Side-chain substitutions in a minibinder against a bacterial nuclear transport factor 2 family protein

The target was a bacterial protein of the nuclear transport factor 2 family, or possibly one domain of it.

Target sequence: MALKEVDDQTADPKSAAIADLMQRYFDAIYDGDVAALREIFHPENRLAGMRGDEERYSSLQQFLDRVERRPNQDAYDYKLLSIDRSGRAGVAKISYRYHGVDFVDYMAVLELDGIWRIVAKSFDGYYVDEND

The starting design was an 86-residue minibinder: SDEKLRELIKLLIEIIKLIIKILSSKDPKEREKLNQELAELRREFIKRLRAMEDNPGPEVEELEQIFVTIIIRYDKADAEYLRKRR

Folding the sequences together gives this model.
Amino acid sequence: MALKEVDDQTADPKSAAIADLMQRYFDAIYDGDVAALREIFHPENRLAGMRGDEERYSSLQQFLDRVERRPNQDAYDYKLLSIDRSGRAGVAKISYRYHGVDFVDYMAVLELDGIWRIVAKSFDGYYVDEND
Amino acid sequence: SDEKLRELIKLLIEIIKLIIKILSSKDPKEREKLNQELAELRREFIKRLRAMEDNPGPEVEELEQIFVTIIIRYDKADAEYLRKRR
Repeated sequence: MALKEVDDQTADPKSAAIADLMQRYFDAIYDGDVAALREIFHPENRLAGMRGDEERYSSLQQFLDRVERRPNQDAYDYKLLSIDRSGRAGVAKISYRYHGVDFVDYMAVLELDGIWRIVAKSFDGYYVDEND
Repeated sequence: SDEKLRELIKLLIEIIKLIIKILSSKDPKEREKLNQELAELRREFIKRLRAMEDNPGPEVEELEQIFVTIIIRYDKADAEYLRKRR
């Protein structure tokens, strides 16, 4: 069966839950709230990306083990750049500064049993110039 | 309730006004300060949405849609502004 999909718009009304999930992610990473991160990520989540010139591949647990547990001292900086959703699947693009690195994250998200979670993250991180 | 809806509308208007002020600013330090204020208002708007009862109604759903649209448009513009200044 082929469903005629609604036009893919940034302003998709059903994307509000994904926007909320992205805000929860940033608040959790900014505050070092590992418990919140565990709730919003799917347990089988994989992370892959670049930090400067270094490739990074992590399971969720490896990522959680590295999260700083103290308040972040960078300015509170978070941008929601796009959401692309079709049905129960989507991708959000966000950017933020975290412990001296500017990240752009592509967050794959999935709705399971009425709950949206992050199931994969790919990212590119750039070290902040200390002279700025 | 209508009171909660009116409060959301007021907050969305404040967010829009602040965005307009940011986009008009030529001072990077002022713009950074105003973005911190915007971050607080964004979090407050989401907090109020989370506190609303089940089935808040089509008017609240419409406000959510407007909010997300405006935030993404602004965040894209702000990211481009910052990219050009680096």

The site on the target comprised a helical face (Pro13, Ala16, Ala19, Asp20, Gln23, Arg24 and Asp27), a strand from Lys79 to Ile83, and the loop segments Thr10 to Asp12 and Ala75 to Tyr78. The binder met this surface with its second and third helices. All structures and binding effects described here came from computation, not from experiment. Each mutant carried one substitution in the binder and was compared with the baseline, the best design up to that point.

(1) For Asp75Asn, the predicted outcome was a large loss of affinity. Asp75, in the binder's third helix, had packed against target Lys79 and formed a hydrogen bond to the backbone of Leu80. The mutant could not be placed reliably on the target, so its contacts were unknown. Asparagine is similar in size but neutral, suggesting that a negative charge beside the lysine mattered. The starting design remained the baseline.

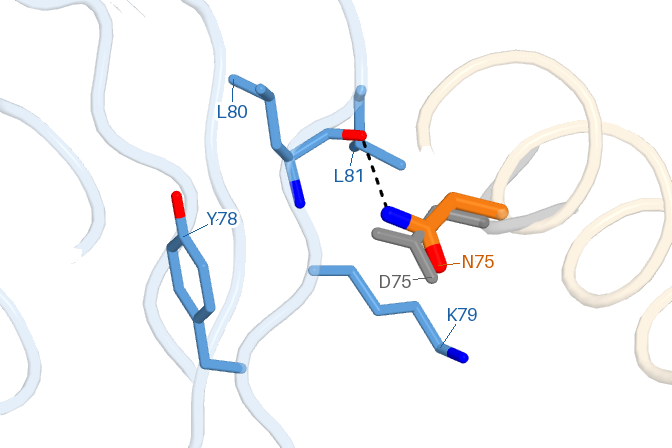
Asp75Asn near target Tyr78, Lys79, Leu80 and Leu81, with the old side chain in gray, the new one in orange and target residues in blue. In every panel, a dashed line is a polar contact in that particular model; only those that persist from model to model count as bonds in the text.

(2) Owing to Val68Glu, the modelled interaction was severely undermined. Val68, in the third helix, had rested on Ala16 and Ala19 of the target helix, and the mutant yielded no dependable binding mode. These alanines offer only methyl groups, which probably suited valine much better than a polar, charged side chain. The substitution was discarded.

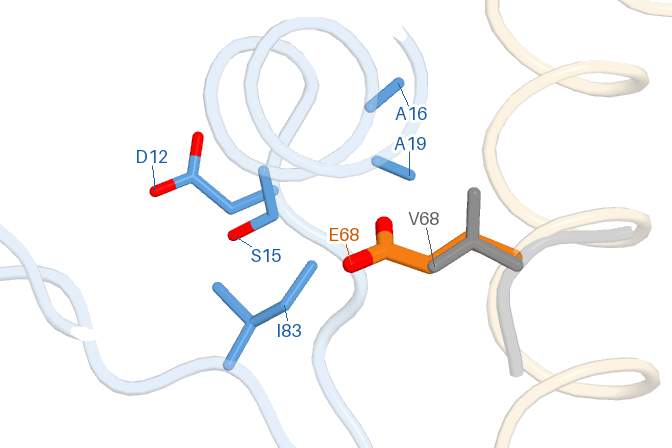
Val68Glu with target Asp12, Ser15, Ala16, Ala19 and Ile83.

(3) Following Ile46Trp, predicted affinity increased greatly relative to the baseline. Ile46, in the second helix, had packed only against target Gln23, whereas tryptophan also reached Ala19 and Asp20. The broad indole ring presumably covered a stretch of the target helix that isoleucine was too small to span. This mutant became the baseline.

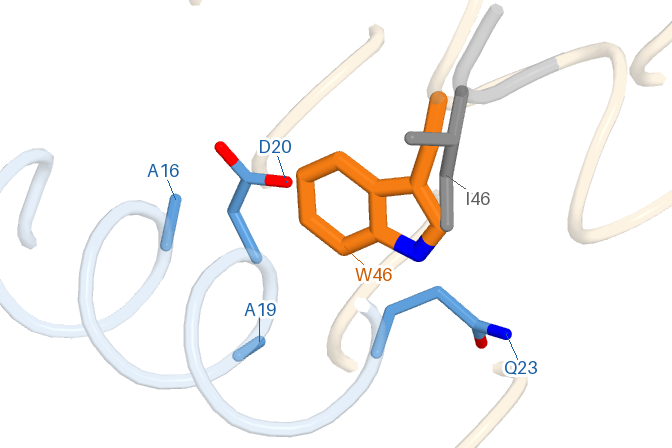
Ile46Trp with target Ala16, Ala19, Asp20 and Gln23.

(4) For Asp75Asn, now in the Trp46 background, the prediction was a loss of affinity. Asparagine retained both the packing on target Lys79 and the hydrogen bond to the Leu80 backbone. Elsewhere, binder Arg42 gained a hydrogen bond to the backbone of target Tyr78, while binder Ala79 lost contact with target Lys79. With the local contacts preserved, the missing charge was a plausible cause. Asp75 was kept.

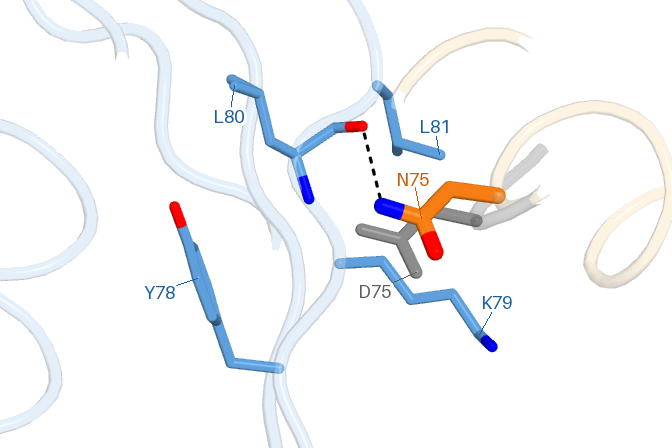
Asp75Asn beside target residues Tyr78 to Leu81.

(5) With Arg43Leu, the computed interaction was greatly weakened. Arg43, in the second helix, had formed a salt bridge with target Asp27 and packed against both that residue and Tyr76. No trustworthy model of the mutant complex emerged. Leucine can provide nonpolar packing but cannot pair with a carboxylate, so loss of the salt bridge was the likely explanation. The baseline was unchanged.

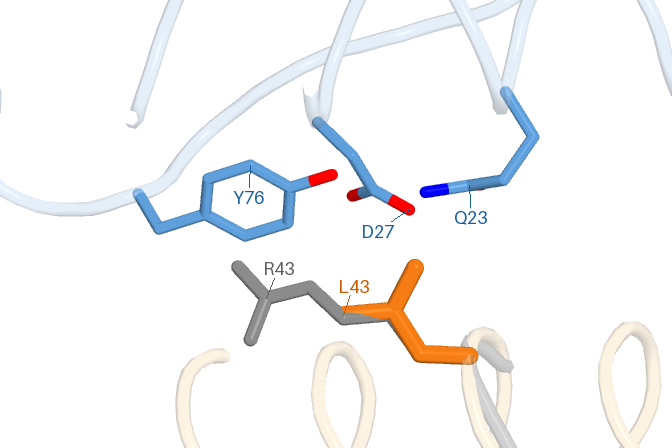
Arg43Leu, overlaid on the baseline's pose, with target Gln23, Asp27 and Tyr76.

(6) Affinity after Arg50Phe was predicted to fall far below that of the baseline. Arg50, further along the second helix, had formed a salt bridge with target Asp20 while lying against the similarly charged Arg24. Phenylalanine still packed on Arg24 and removed the like-charge pairing, but the bridge was gone. The attraction to Asp20 apparently outweighed any repulsion from Arg24, and the binder's arginine was retained.

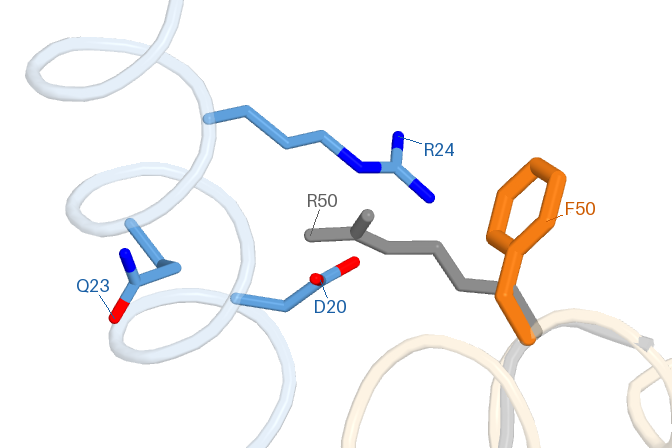
Arg50Phe with target Asp20, Gln23 and Arg24.

(7) For Ala39Ser, the predicted outcome was essentially no change in affinity. Both residues packed from the second helix onto target Tyr76. Serine is only slightly larger than alanine, and its hydroxyl group seemed to be accommodated without adding a useful interaction. It was not carried forward.

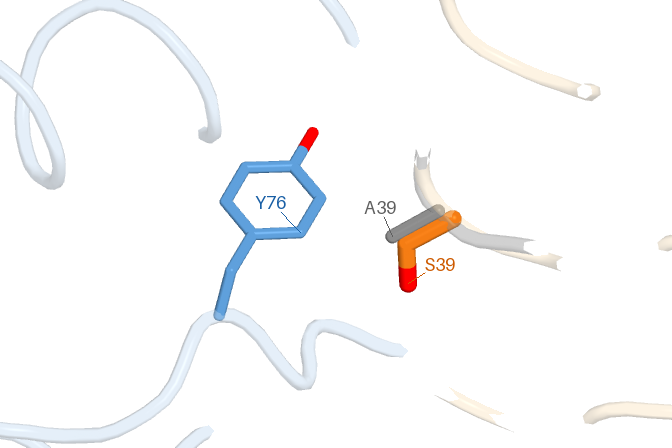
Ala39Ser beside target Tyr76.

(8) As a result of Ile72Ala, the modelled interaction was undermined. In the baseline, Ile72 of the third helix packed against Leu80 and Ile83 on the target strand. Alanine still met Leu80 but no longer reached Ile83. This hydrophobic patch appeared to need a side chain large enough to cover it, and isoleucine stayed.

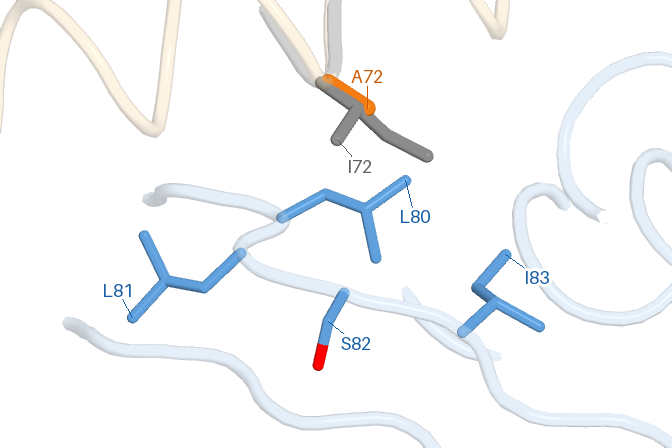
Ile72Ala with target Leu80, Leu81, Ser82 and Ile83.

(9) With the baseline as reference, predicted affinity was maintained following Asp78Gln. Binder Asp78, in the third helix, had packed on target Lys79 and formed a salt bridge with it, but also lay close to the negative charge of target Asp77. Glutamine only grazed the lysine. The lost attraction may have been offset by relief of the repulsion. The substitution was not adopted.

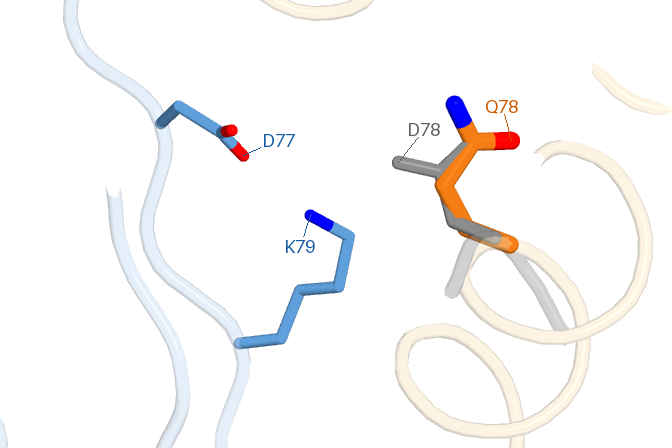
Asp78Gln with target Asp77 and Lys79.

(10) For Glu61Asn, the prediction was little or no change in affinity. Glu61, in the third helix, had made only glancing contact with target Pro13, and the shorter asparagine made no persistent contact with the target. The position seemed too peripheral for either its charge or its length to matter much. The baseline stood.

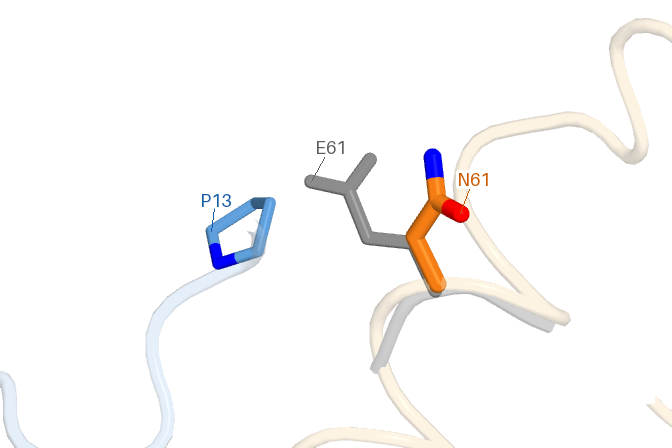
Glu61Asn near target Pro13.

(11) Lys76Ile left the computed interaction largely undisturbed. Binder Lys76, in the third helix, had packed against target Leu81, and isoleucine did the same. The methylene groups of lysine can themselves supply a nonpolar surface, which may explain why a fully hydrophobic replacement brought no advantage. Lysine was retained.

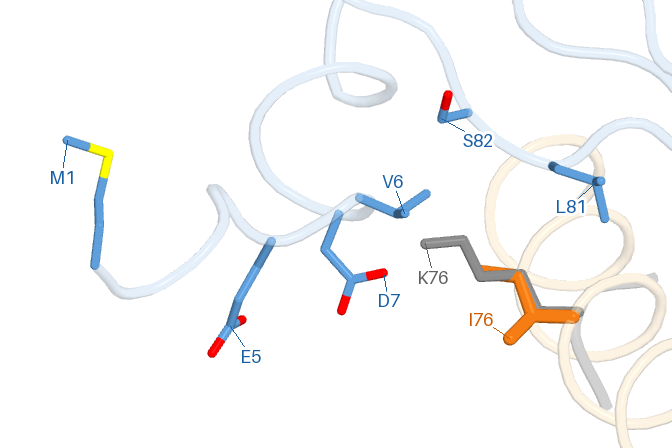
Lys76Ile with target Leu81, Ser82 and nearby residues including Val6 and Asp7.

(12) Following Leu82Trp, affinity was predicted to stay near that of the baseline. Binder Leu82, in the third helix, had brushed target Asp77 and Lys79, and tryptophan merely brushed Lys79. Unlike at position 46, the larger ring found no additional surface to cover, probably because it sat at the rim of the interface. It was not kept.

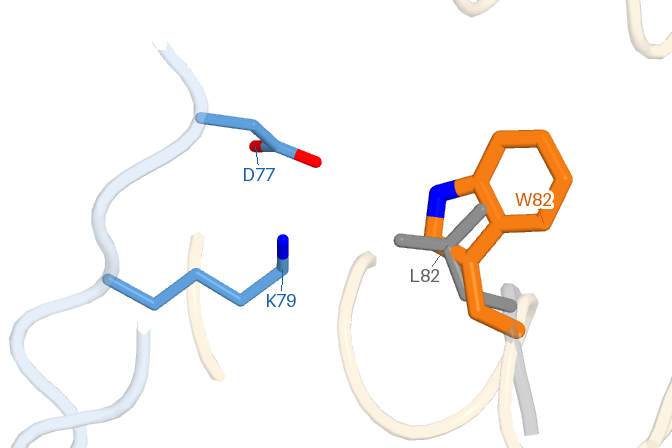
Leu82Trp with target Asp77 and Lys79.

(13) For Gln65Asn, the predicted outcome was no appreciable change in affinity. In the baseline, Gln65 of the third helix packed on target Ala11 and formed a hydrogen bond to its backbone. Asparagine, shorter by a methylene group, lost these interactions and made only faint contact with Ala16. The hydrogen bond to this loop therefore seemed to contribute little. The baseline was unchanged.

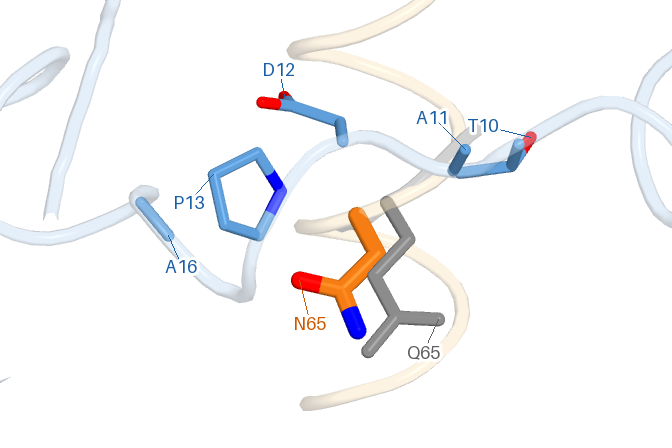
Gln65Asn with target Thr10, Ala11, Asp12, Pro13 and Ala16.

(14) With Asp78Asn, the modelled interaction was essentially unaffected. Asparagine continued to pack on target Lys79, but had neither the salt bridge to it nor the like-charge pairing with target Asp77. Together with the glutamine mutant, this suggested that the charge at binder position 78 brought little net benefit. The substitution was not carried forward.

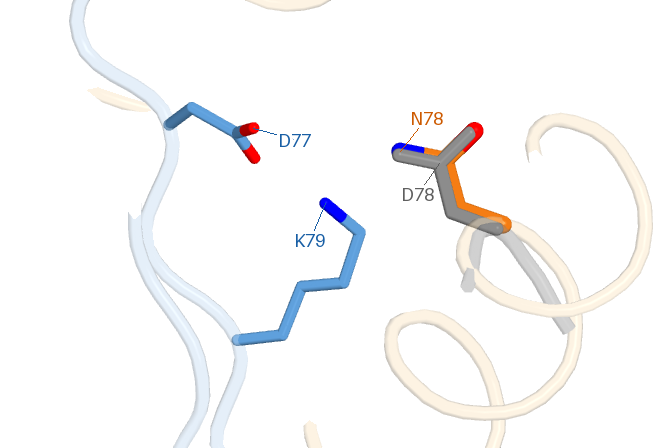
Asp78Asn with target Asp77 and Lys79.

(15) Predicted affinity increased over the baseline following Glu40His. Glu40, in the second helix, had made no lasting contact with the target, whereas histidine packed against target Tyr76. Binder Gln36 also came to rest on target Ala75. A flat imidazole ring is well suited to lying against tyrosine and may have settled this part of the helix onto the target loop, although removal of the negative charge could also have helped. This mutant, carrying both His40 and Trp46, became the baseline.

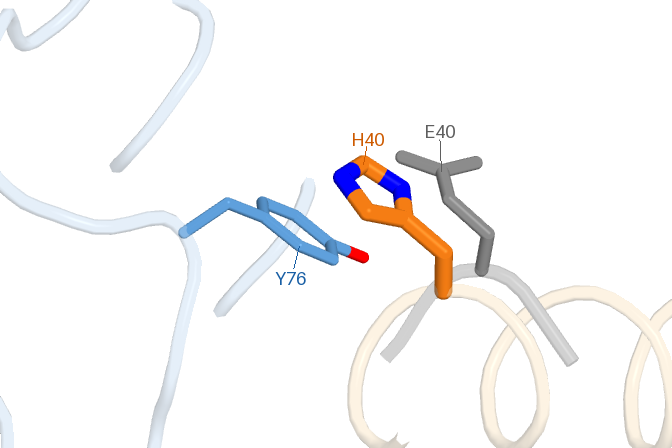
Glu40His beside target Tyr76.

(16) For Arg42Val, the prediction was a loss of affinity. Arg42, in the second helix, had packed against target Tyr78. Valine gave up that contact and only just reached target Gln23. Arginine's length, and a planar guanidinium group that can lie against aromatic rings, probably accounted for the difference. Arg42 was kept.

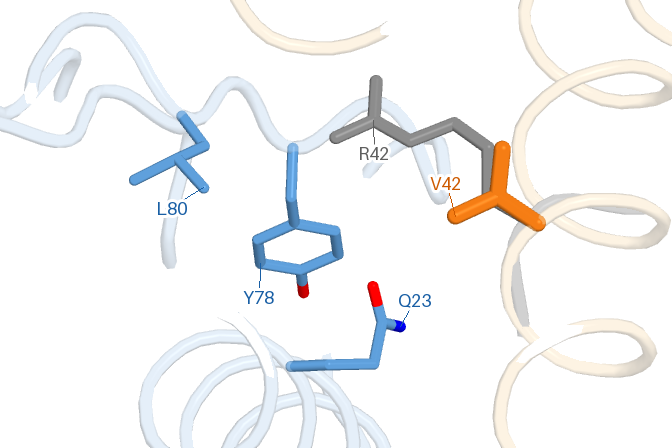
Arg42Val with target Gln23, Tyr78 and Leu80.

(17) Owing to Val68Thr, the computed interaction was weakened. Valine had packed on target Ala16 and Ala19, while threonine kept Ala19 and exchanged Ala16 for Ala11. Threonine has nearly the shape of valine, with a hydroxyl in place of a methyl group. Taken with the more severe glutamate result, this pointed to a site that disfavored polar groups. Valine was retained.

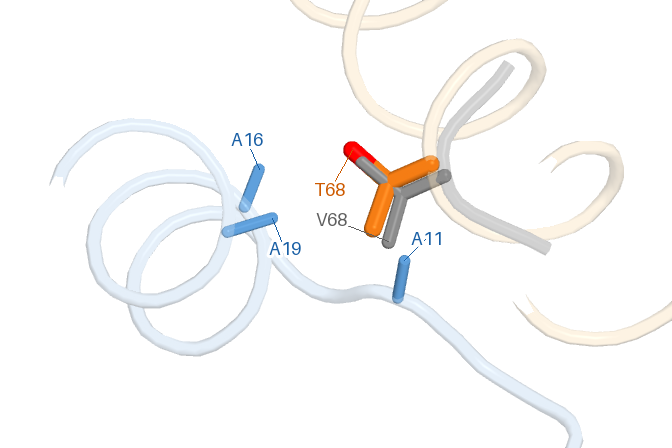
Val68Thr with target Ala11, Ala16 and Ala19.

(18) Following Asp75Asn in the His40/Trp46 background, predicted affinity decreased relative to the baseline. Asparagine again preserved the packing on target Lys79 and the hydrogen bond to the Leu80 backbone. However, binder Arg42 lost its contact with target Tyr78, and binder Ala79 lost its contact with target Lys79. The recurring penalty was consistent with the carboxylate helping to hold the binder against the strand, although no salt bridge was seen. Asp75 stayed.

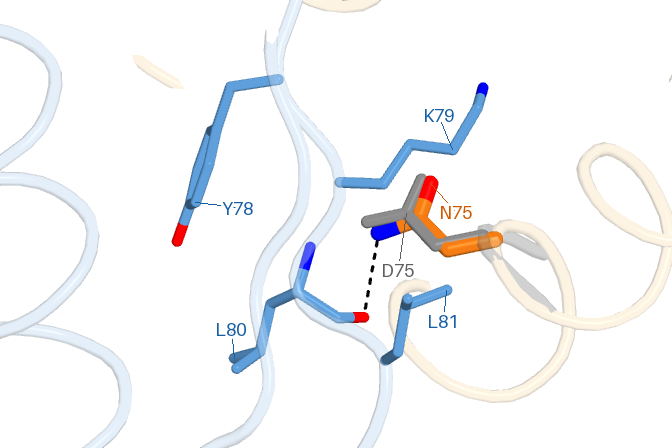
Asp75Asn with target Tyr78, Lys79, Leu80 and Leu81.

(19) For Ala79Asp, the predicted outcome was no real change in affinity. Binder Ala79, in the third helix, had packed on target Lys79. Aspartate kept that contact and extended to target Leu81, but formed no salt bridge with the lysine. The added contact brought no evident benefit, and the substitution was not adopted.

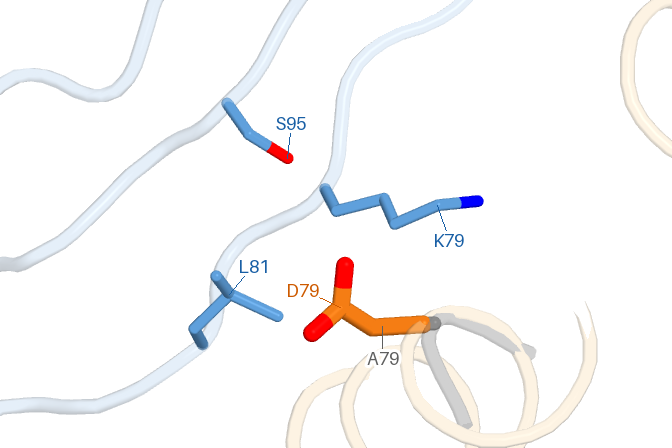
Ala79Asp with target Lys79, Leu81 and Ser95.

The best design overall was Glu40His/Ile46Trp, which had a confidently modelled interface and was predicted to bind far better than the starting design.

Final sequence: SDEKLRELIKLLIEIIKLIIKILSSKDPKEREKLNQELAHLRREFWKRLRAMEDNPGPEVEELEQIFVTIIIRYDKADAEYLRKRR

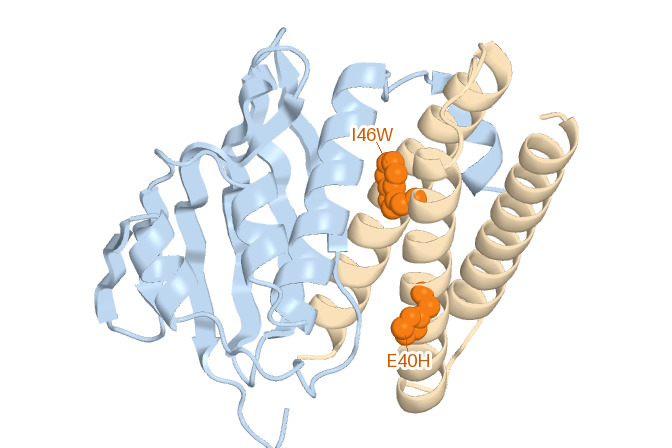
The whole final complex, with the target in pale blue, the binder in pale orange and the side chains that differ from the start as orange spheres.

Against this target, the predictions favored a second helix that combined ring packing with charge pairing. It was best served by a large aromatic residue at position 46, over target Ala19, Asp20 and Gln23, and by histidine at position 40, against target Tyr76. Arginines were preferred at 43 and 50, opposite target Asp27 and Asp20, and at 42, against target Tyr78. On the third helix, the predictions favored a compact nonpolar residue at 68 for target Ala16 and Ala19, a larger hydrophobic residue at 72 for target Leu80 and Ile83, and aspartate at 75 beside target Lys79 and the Leu80 backbone.

The changes to avoid, on this computed evidence, were hydrophobic replacements of those arginines, polar groups at 68, truncation at 72 and neutralization of Asp75. Binder positions 39, 61, 65, 76, 78, 79 and 82 tolerated the substitutions tried without predicted gain, making them the more promising places to vary the sequence for other purposes.